A phenylalanine on a loop of NusG, the transcription termination/antitermination protein of Streptococcus pyogenes serotype M1, marks a hydrophobic patch bordered by charged residues.

Target sequence: MLDSFDKGWFVLQTYSGYENKVKENLLQRAQTYNMLDNILRVEIPTQTVNVEKNGQTKEIEENRFPGYVLVEMVMTDEAWFVVRNTPNVTGFVGSHGNRSKPTPLLEEEIRAILLSMGQTIDVFDTNIKEGDVVQIIDGAFMGQEGRVVEIENNKVKLMLNMFGSETVAEVELYQIAEL

Starting minibinder, 83 residues: GEEEDERAFEIIALFILVGFEGSSPELRAAYREELRVIFIKYMKLTNAASDAGDDAAVARFQREHRDELQTAFRKYERLARQE

The two are predicted to dock like this:
Amino acid sequence: MLDSFDKGWFVLQTYSGYENKVKENLLQRAQTYNMLDNILRVEIPTQTVNVEKNGQTKEIEENRFPGYVLVEMVMTDEAWFVVRNTPNVTGFVGSHGNRSKPTPLLEEEIRAILLSMGQTIDVFDTNIKEGDVVQIIDGAFMGQEGRVVEIENNKVKLMLNMFGSETVAEVELYQIAEL
Amino acid sequence: GEEEDERAFEIIALFILVGFEGSSPELRAAYREELRVIFIKYMKLTNAASDAGDDAAVARFQREHRDELQTAFRKYERLARQE
């Protein structure tokens, strides 16, 4: 018998873009299956981002972990089955191929995530491309200028000139700004 | 398979390390590696117990897994305060 009444937070994998639909469906199924005591909260880990482009600041809500939602639930066989069979859910992360119930996140771990959801961060990204000269605005090389050599995802390789020596530095996109 | 389990660890580690985003890259890398060792250990133990139909052992390994995660958290929380 593997029934467990442990309350905890679990990571649920969804198809990317379906996080809100999964949240809605899970809460609706909790009501329909009389599982409001088992399926308690569903949170999509987002944060508010101020994005500056072309001199305009725009506030957007970004998903920190696309394709994942957090579920607070009492883990029983019935609750596990209902959640796992919700449309657009692909499974629990860490369920070992659905052989066992996953281990919940520690309370301290989930607290950090929930606190971060109330934060706003600034991202100043413009039309930066390879060959552009940019300034580093954060980190150990703050204040220096470099030429963009490569851009891949959110990573930028810059060629810096440090007292006659060329050095390649890798920075995050948020650490640079157009000149 | 083993690739699927490694991907699961990478995802879990992203969530676990949110609380350490202000810590040094070296501390975060050390914590991630310790978490990986713990995850692989309990993946193997739990999968073997599950394949054997030993439900009691599965439950025990899951409890021990949580205990090791808690111990590692306390260790790295203390180290982070010392930075």

That phenylalanine, NusG Phe65, meets the binder's first helix, while the second and third helices reach toward NusG Arg99 and Glu108, respectively. Every structure here, and every gain, loss or tie, is estimated by computation rather than measured. Each candidate mutates the baseline, the best binder so far.

## Candidate 1

Binder Leu14, in helix 1, rests against NusG Phe65. What happens when L14F makes it aromatic?

The mutation is expected to reduce affinity and is dropped. The ring still meets Phe65, but the binder shifts and its Phe15 loses NusG Ile113, suggesting that the extra bulk fits poorly.

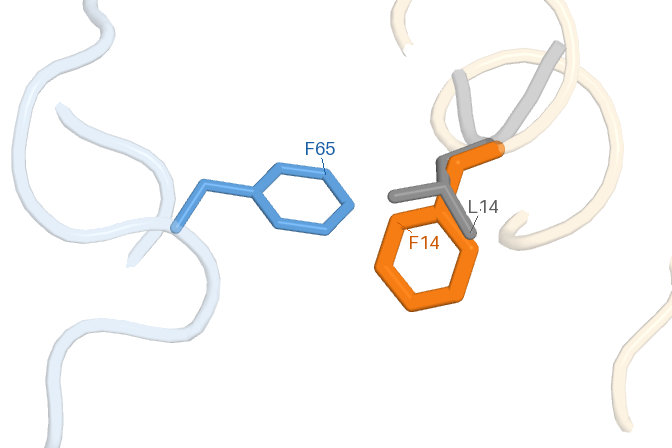
L14F beside NusG Phe65, with the old side chain gray, the new one orange and the target blue. Throughout, dashed lines are the polar contacts of just the one model drawn; only those that persist from model to model count as bonds in the text.

## Candidate 2

Binder Ala8 grazes NusG Val93, Phe15 nestles among the target's Val11, Phe65, Tyr68, Leu70 and Ile113, and loop residue Glu21 pairs with target Arg64. How do A8E, F15L and E21Q fare?

Together they are predicted to destabilize the complex. Glu8 hydrogen-bonds to the target backbone, but Leu15 keeps only NusG Phe65 and Ile113, and the salt bridge disappears. Either loss could be responsible.

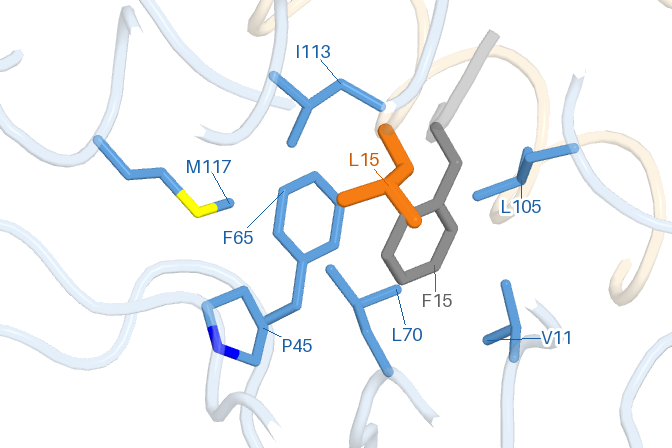
F15L among NusG Val11, Phe65, Leu70 and Ile113.

## Candidate 3

Binder Ile12 contacts NusG Val11 and Val93, while Leu69 in helix 3 skims target Thr103 and Leu106. What follows from I12V and L69R?

The pair is expected to enhance affinity and joins the baseline. Val12 makes little contact, but Arg69 lies along NusG Leu106, hydrogen-bonds to the Pro104 backbone and forms a salt bridge with Glu109. A long, positive side chain plausibly suits this acidic edge, though neither mutation is tested alone.

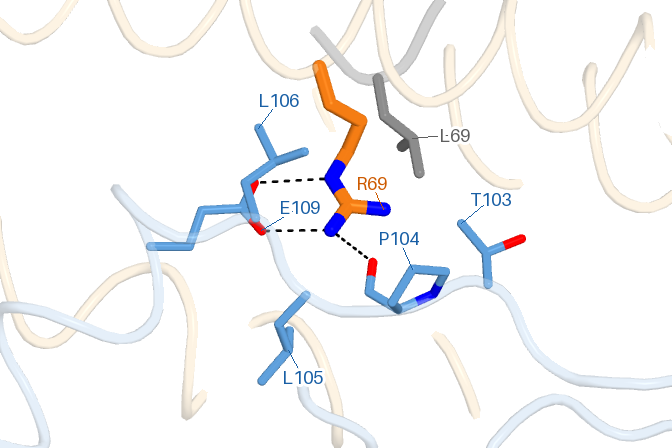
L69R near NusG Pro104, Leu106 and Glu109.

## Candidate 4

Binder Ser50 in helix 2 has no steady partner, while Arg66 and Phe73 in helix 3 touch NusG Leu106 and Glu108, respectively. What do S50E, R66Y and F73Y do?

Predicted affinity stays about level, so the baseline stands. Tyr66 adds NusG Thr103 and Pro104, and Tyr73 adds target Leu106, but binder Glu4 and Asp5 lose hydrogen bonds, perhaps offsetting the packing.

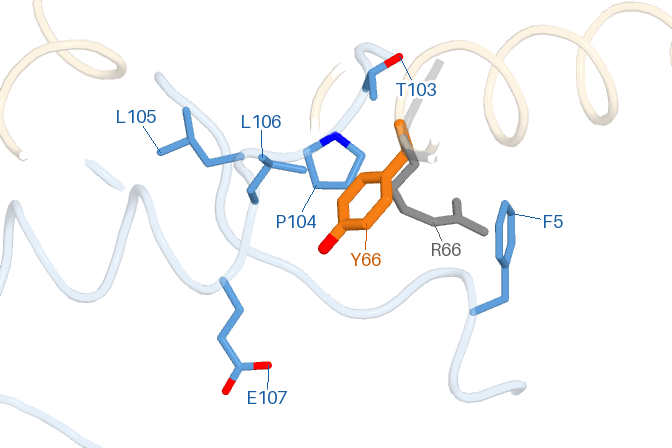
R66Y beside NusG Thr103, Pro104 and Leu106.

## Candidate 5

What if S50E and R66Y come without F73Y, replacing just the unpartnered serine and the arginine on NusG Leu106?

Again no real change in affinity is expected. Glu50 hydrogen-bonds to NusG Asn98 and Ser100, and Tyr66 reaches target Phe5, but the same helix 1 hydrogen bonds vanish. Contacts appear to be traded.

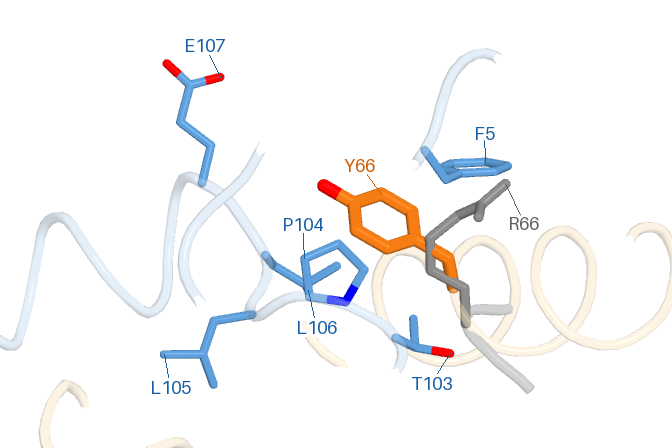
R66Y with NusG Phe5, Thr103, Pro104 and Leu106.

## Candidate 6

Binder Asp5 hydrogen-bonds to NusG His96, loop residue Gly19 brushes target Ala112, and Phe73 leans on target Glu108. How does the complex respond to D5Y, G19V and F73Y?

Its predicted stability hardly moves, and the baseline holds. The tyrosines keep their predecessors' partners, and Val19 meets NusG Glu109. That packing may merely repay the lost hydrogen bond.

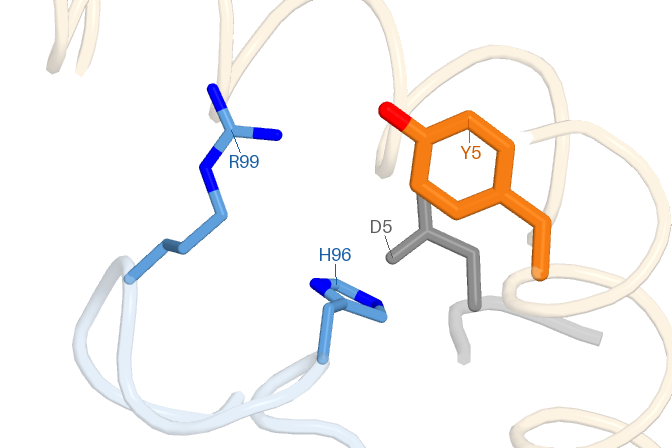
D5Y near NusG His96 and Arg99.

## Candidate 7

Binder Val12 lightly touches NusG Val93 and Leu105, Asp51 pairs with target Arg99, and Phe73 meets target Glu108. What comes of V12F, D51E and F73R?

They are expected to leave affinity much the same and are not kept. Phe12 packs against NusG Val93, Thr103 and Leu105, Glu51 preserves the salt bridge, and Arg73 adds target Glu109. Hydrogen bonds lost from helix 1 may cancel any gain.

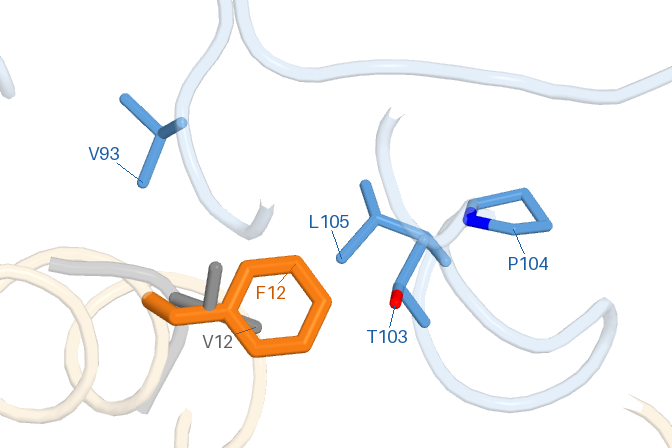
V12F among NusG Val93, Thr103 and Leu105.

## Candidate 8

Binder Ile16 contacts NusG Leu105 and Glu109, Asn47 hydrogen-bonds to target His96, and Ser50 remains free. Where do I16A, N47G and S50D lead?

The predicted effect on stability is neutral, leaving the baseline in place. Ala16 retains NusG Glu109, while Asp50 bonds to target His96 and Arg99, possibly compensating for the missing asparagine.

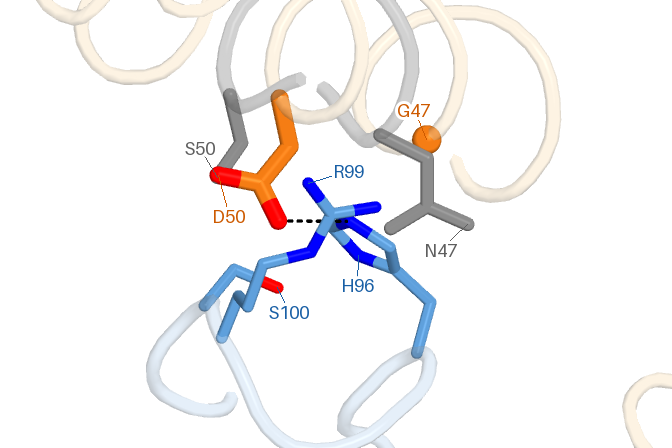
S50D and N47G beside NusG His96, Arg99 and Ser100.

## Candidate 9

Binder Ala8 skims NusG Val93 and Gly94, Ile11 sits on target Tyr68 and Val93, and His65 meets target Thr103. What about A8H, I11V and H65N?

This set is predicted to destabilize the complex. His8 gains hydrogen bonds to the target backbone and Val11 keeps both partners, but Asn65 scarcely reaches NusG Thr103. Thinner packing or crowding at position 8 might contribute.

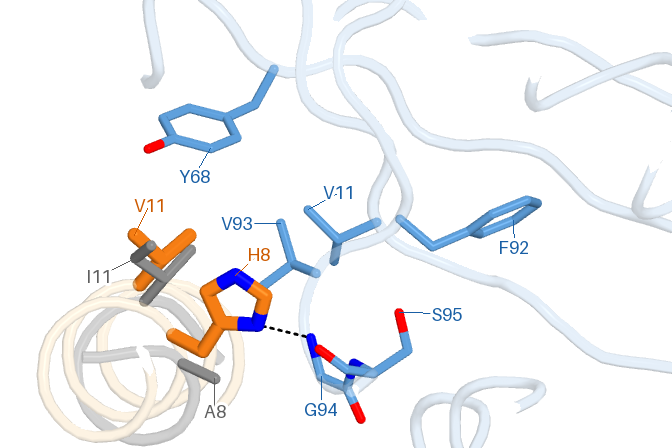
I11V and A8H near NusG Tyr68, Val93, Gly94 and Ser95.

## Candidate 10

With binder Ile11 on NusG Tyr68 and Val93, Asn47 on target His96 and Arg66 on target Leu106, what do I11P, N47G and R66Y bring?

They are expected to enhance affinity slightly, and all three carry forward. Pro11 keeps both partners, Gly47 lets go, and Tyr66 spreads over NusG Phe5, Thr103, Pro104 and Leu106, hydrogen-bonding to the Glu107 backbone. Proline often strains a helix, yet seems tolerated here. No single mutation can take the credit.

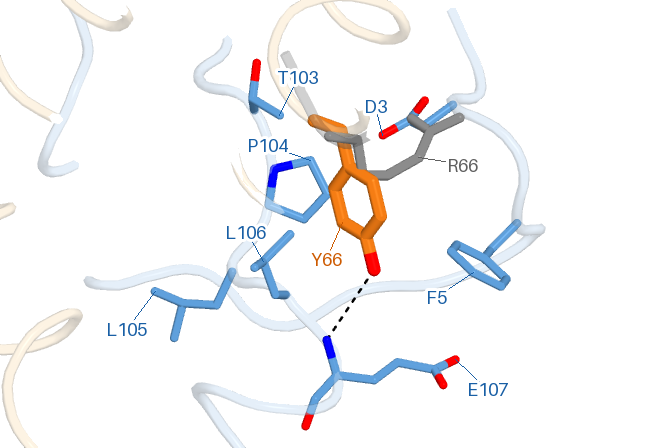
R66Y against NusG Phe5, Pro104, Leu106 and Glu107.

## Candidate 11

Binder Ser50 still lacks a partner, and Phe73 now covers NusG Leu106 and Glu108. How do S50E and F73Y behave on this baseline?

Computed affinity is essentially unchanged, and neither is adopted. Glu50 forms a salt bridge with NusG Arg99, and Tyr73 adds target Glu109. Such polar contacts may barely repay the cost of displacing water.

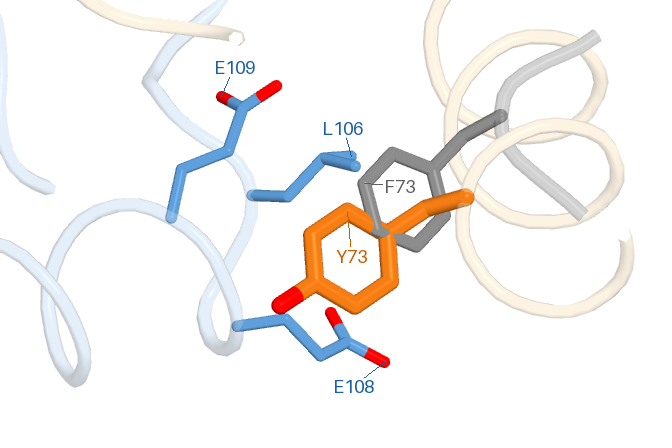
F73Y beside NusG Leu106, Glu108 and Glu109.

## Candidate 12

In the binder's loop, Gly19 grazes NusG Ala112 and Glu21 pairs with target Arg64. What if G19L and E21M make both hydrophobic?

The pair is predicted to destabilize the complex greatly. Leu19 reaches NusG Glu109 and Ile113, but Met21 finds no partner, and binder Leu14 and Val18 lose packing. The missing salt bridge is a likely cause, perhaps alongside crowding in the loop.

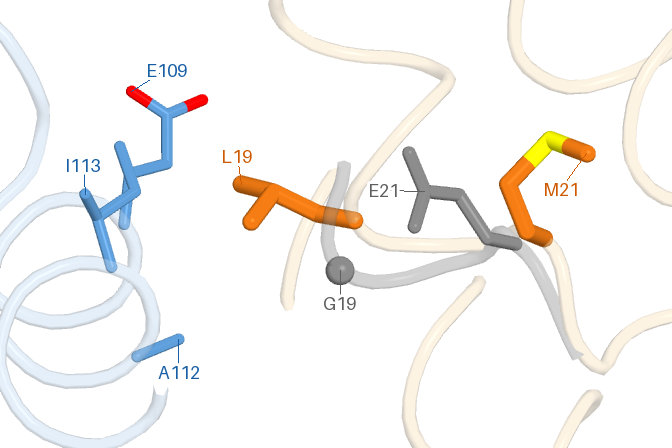
G19L and E21M, with the old binder laid onto the new pose and NusG Glu109, Ala112 and Ile113 drawn.

## Candidate 13

Binder Ile16 rests on NusG Glu109. What does I16A do alone?

It is predicted to stabilize the complex slightly and enters the baseline. Ala16 hardly touches the glutamate, and no new contact explains the gain. Less hydrophobic bulk beside a charge may help, modestly enough to go unseen in candidate 8.

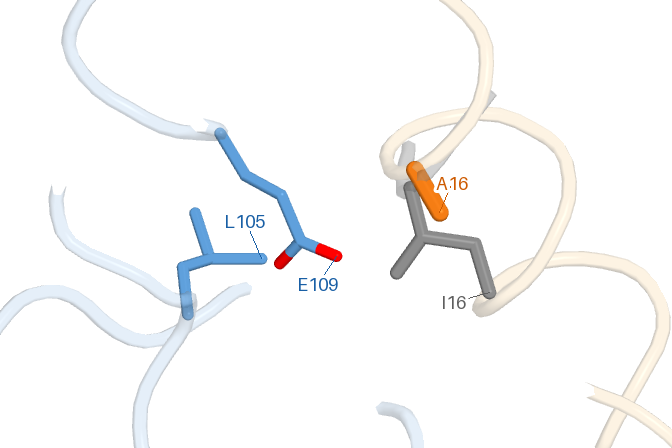
I16A near NusG Leu105 and Glu109.

## Candidate 14

Binder Arg63 touches NusG Phe5, while Tyr66 covers the target's Leu2, Phe5, Pro104 and Leu106 and bonds to its Glu107 backbone. How do R63E and Y66F fare?

They are expected to reduce affinity. Glu63 disengages, and Phe66 contacts NusG Thr103, Pro104 and Leu106 without the hydrogen bond. Losing both contacts with target Phe5 may matter, but the two effects cannot be separated.

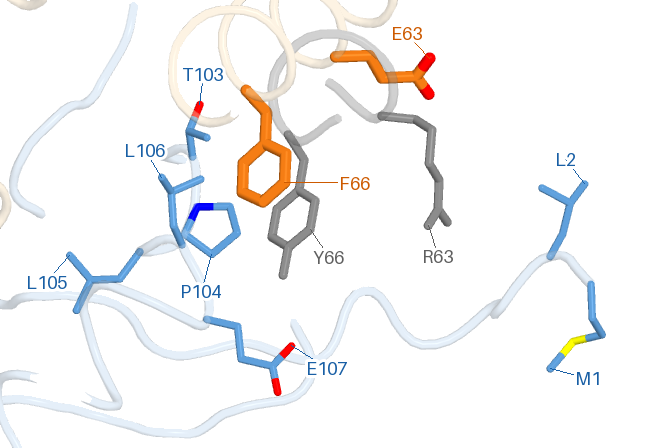
Y66F and R63E with NusG Leu2, Pro104, Leu106 and Glu107.

## Candidate 15

What if Y66H alone replaces that tyrosine, with its broad packing and its bond to NusG Glu107?

Expected affinity is about the same, so tyrosine stays. His66 keeps only NusG Pro104 and Leu106, which suggests that the hydrogen bond is dispensable.

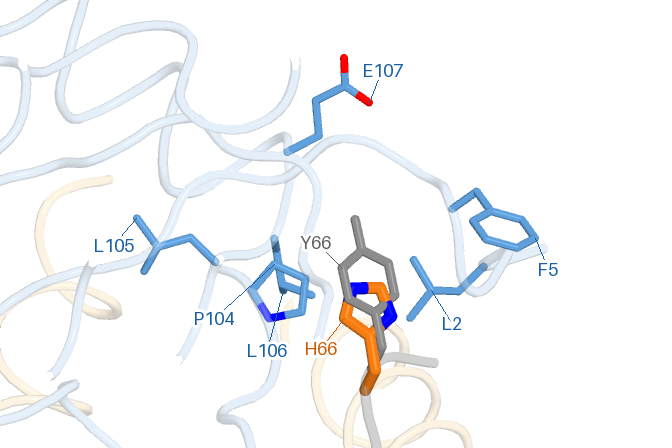
Y66H beside NusG Phe5, Pro104, Leu106 and Glu107.

## Candidate 16

Binder Val12 brushes NusG Val93 and Gly94, Ala16 grazes target Glu109, and Glu21 pairs with target Arg64. What results from V12Y, A16Y and E21Q?

The trio is expected to reduce affinity sharply. Tyr12 bonds to the target backbone and Tyr16 lies on NusG Glu109, while Gln21 trades the salt bridge for hydrogen bonds to target Arg64 and Asp138. Lost charge, added bulk or both may be responsible.

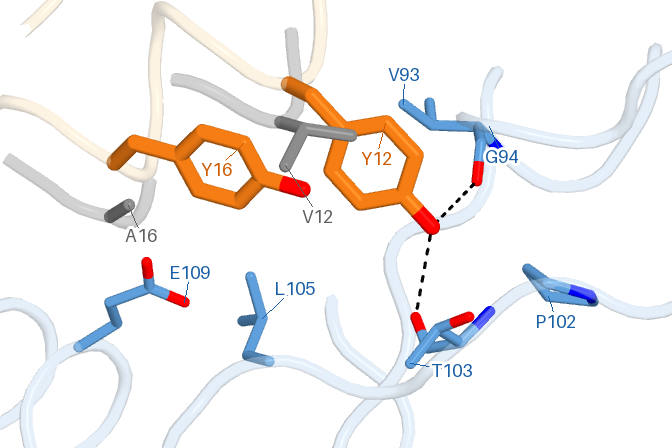
V12Y and A16Y near NusG Val93, Gly94, Thr103 and Glu109.

## What the predictions favor

The best design is candidate 13, which carries I11P, I12V, I16A, N47G, R66Y and L69R and is predicted to form a far more stable complex than the start.

Final sequence: GEEEDERAFEPVALFALVGFEGSSPELRAAYREELRVIFIKYMKLTGAASDAGDDAAVARFQREHYDERQTAFRKYERLARQE

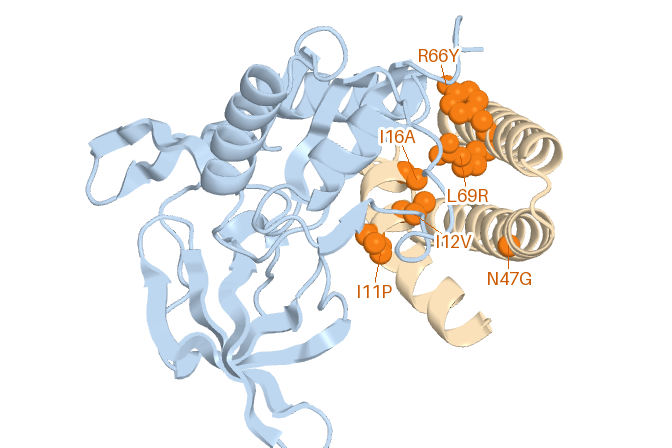
The final complex, with NusG pale blue, the binder pale orange and side chains that differ from the start as orange spheres.

The predictions favor a hydrophobic face on binder helix 1, with Pro11, Leu14, Phe15 and Val18 covering the patch around NusG Phe65, Tyr68 and Ile113. On helix 3, they favor arginine at 69 facing target Glu109, and accept tyrosine or histidine at 66 over target Pro104 and Leu106. Binder Arg63 seems worth keeping, as does acidic Glu21 opposite NusG Arg64: every candidate that replaces this glutamate loses predicted affinity, though always alongside other mutations.

Binder positions 50 and 73 tolerate several side chains without evident benefit, and alanine has a slight edge at 16. The predictions disfavor phenylalanine at 14 and, less certainly, shrinking Phe15 or enlarging Ala8.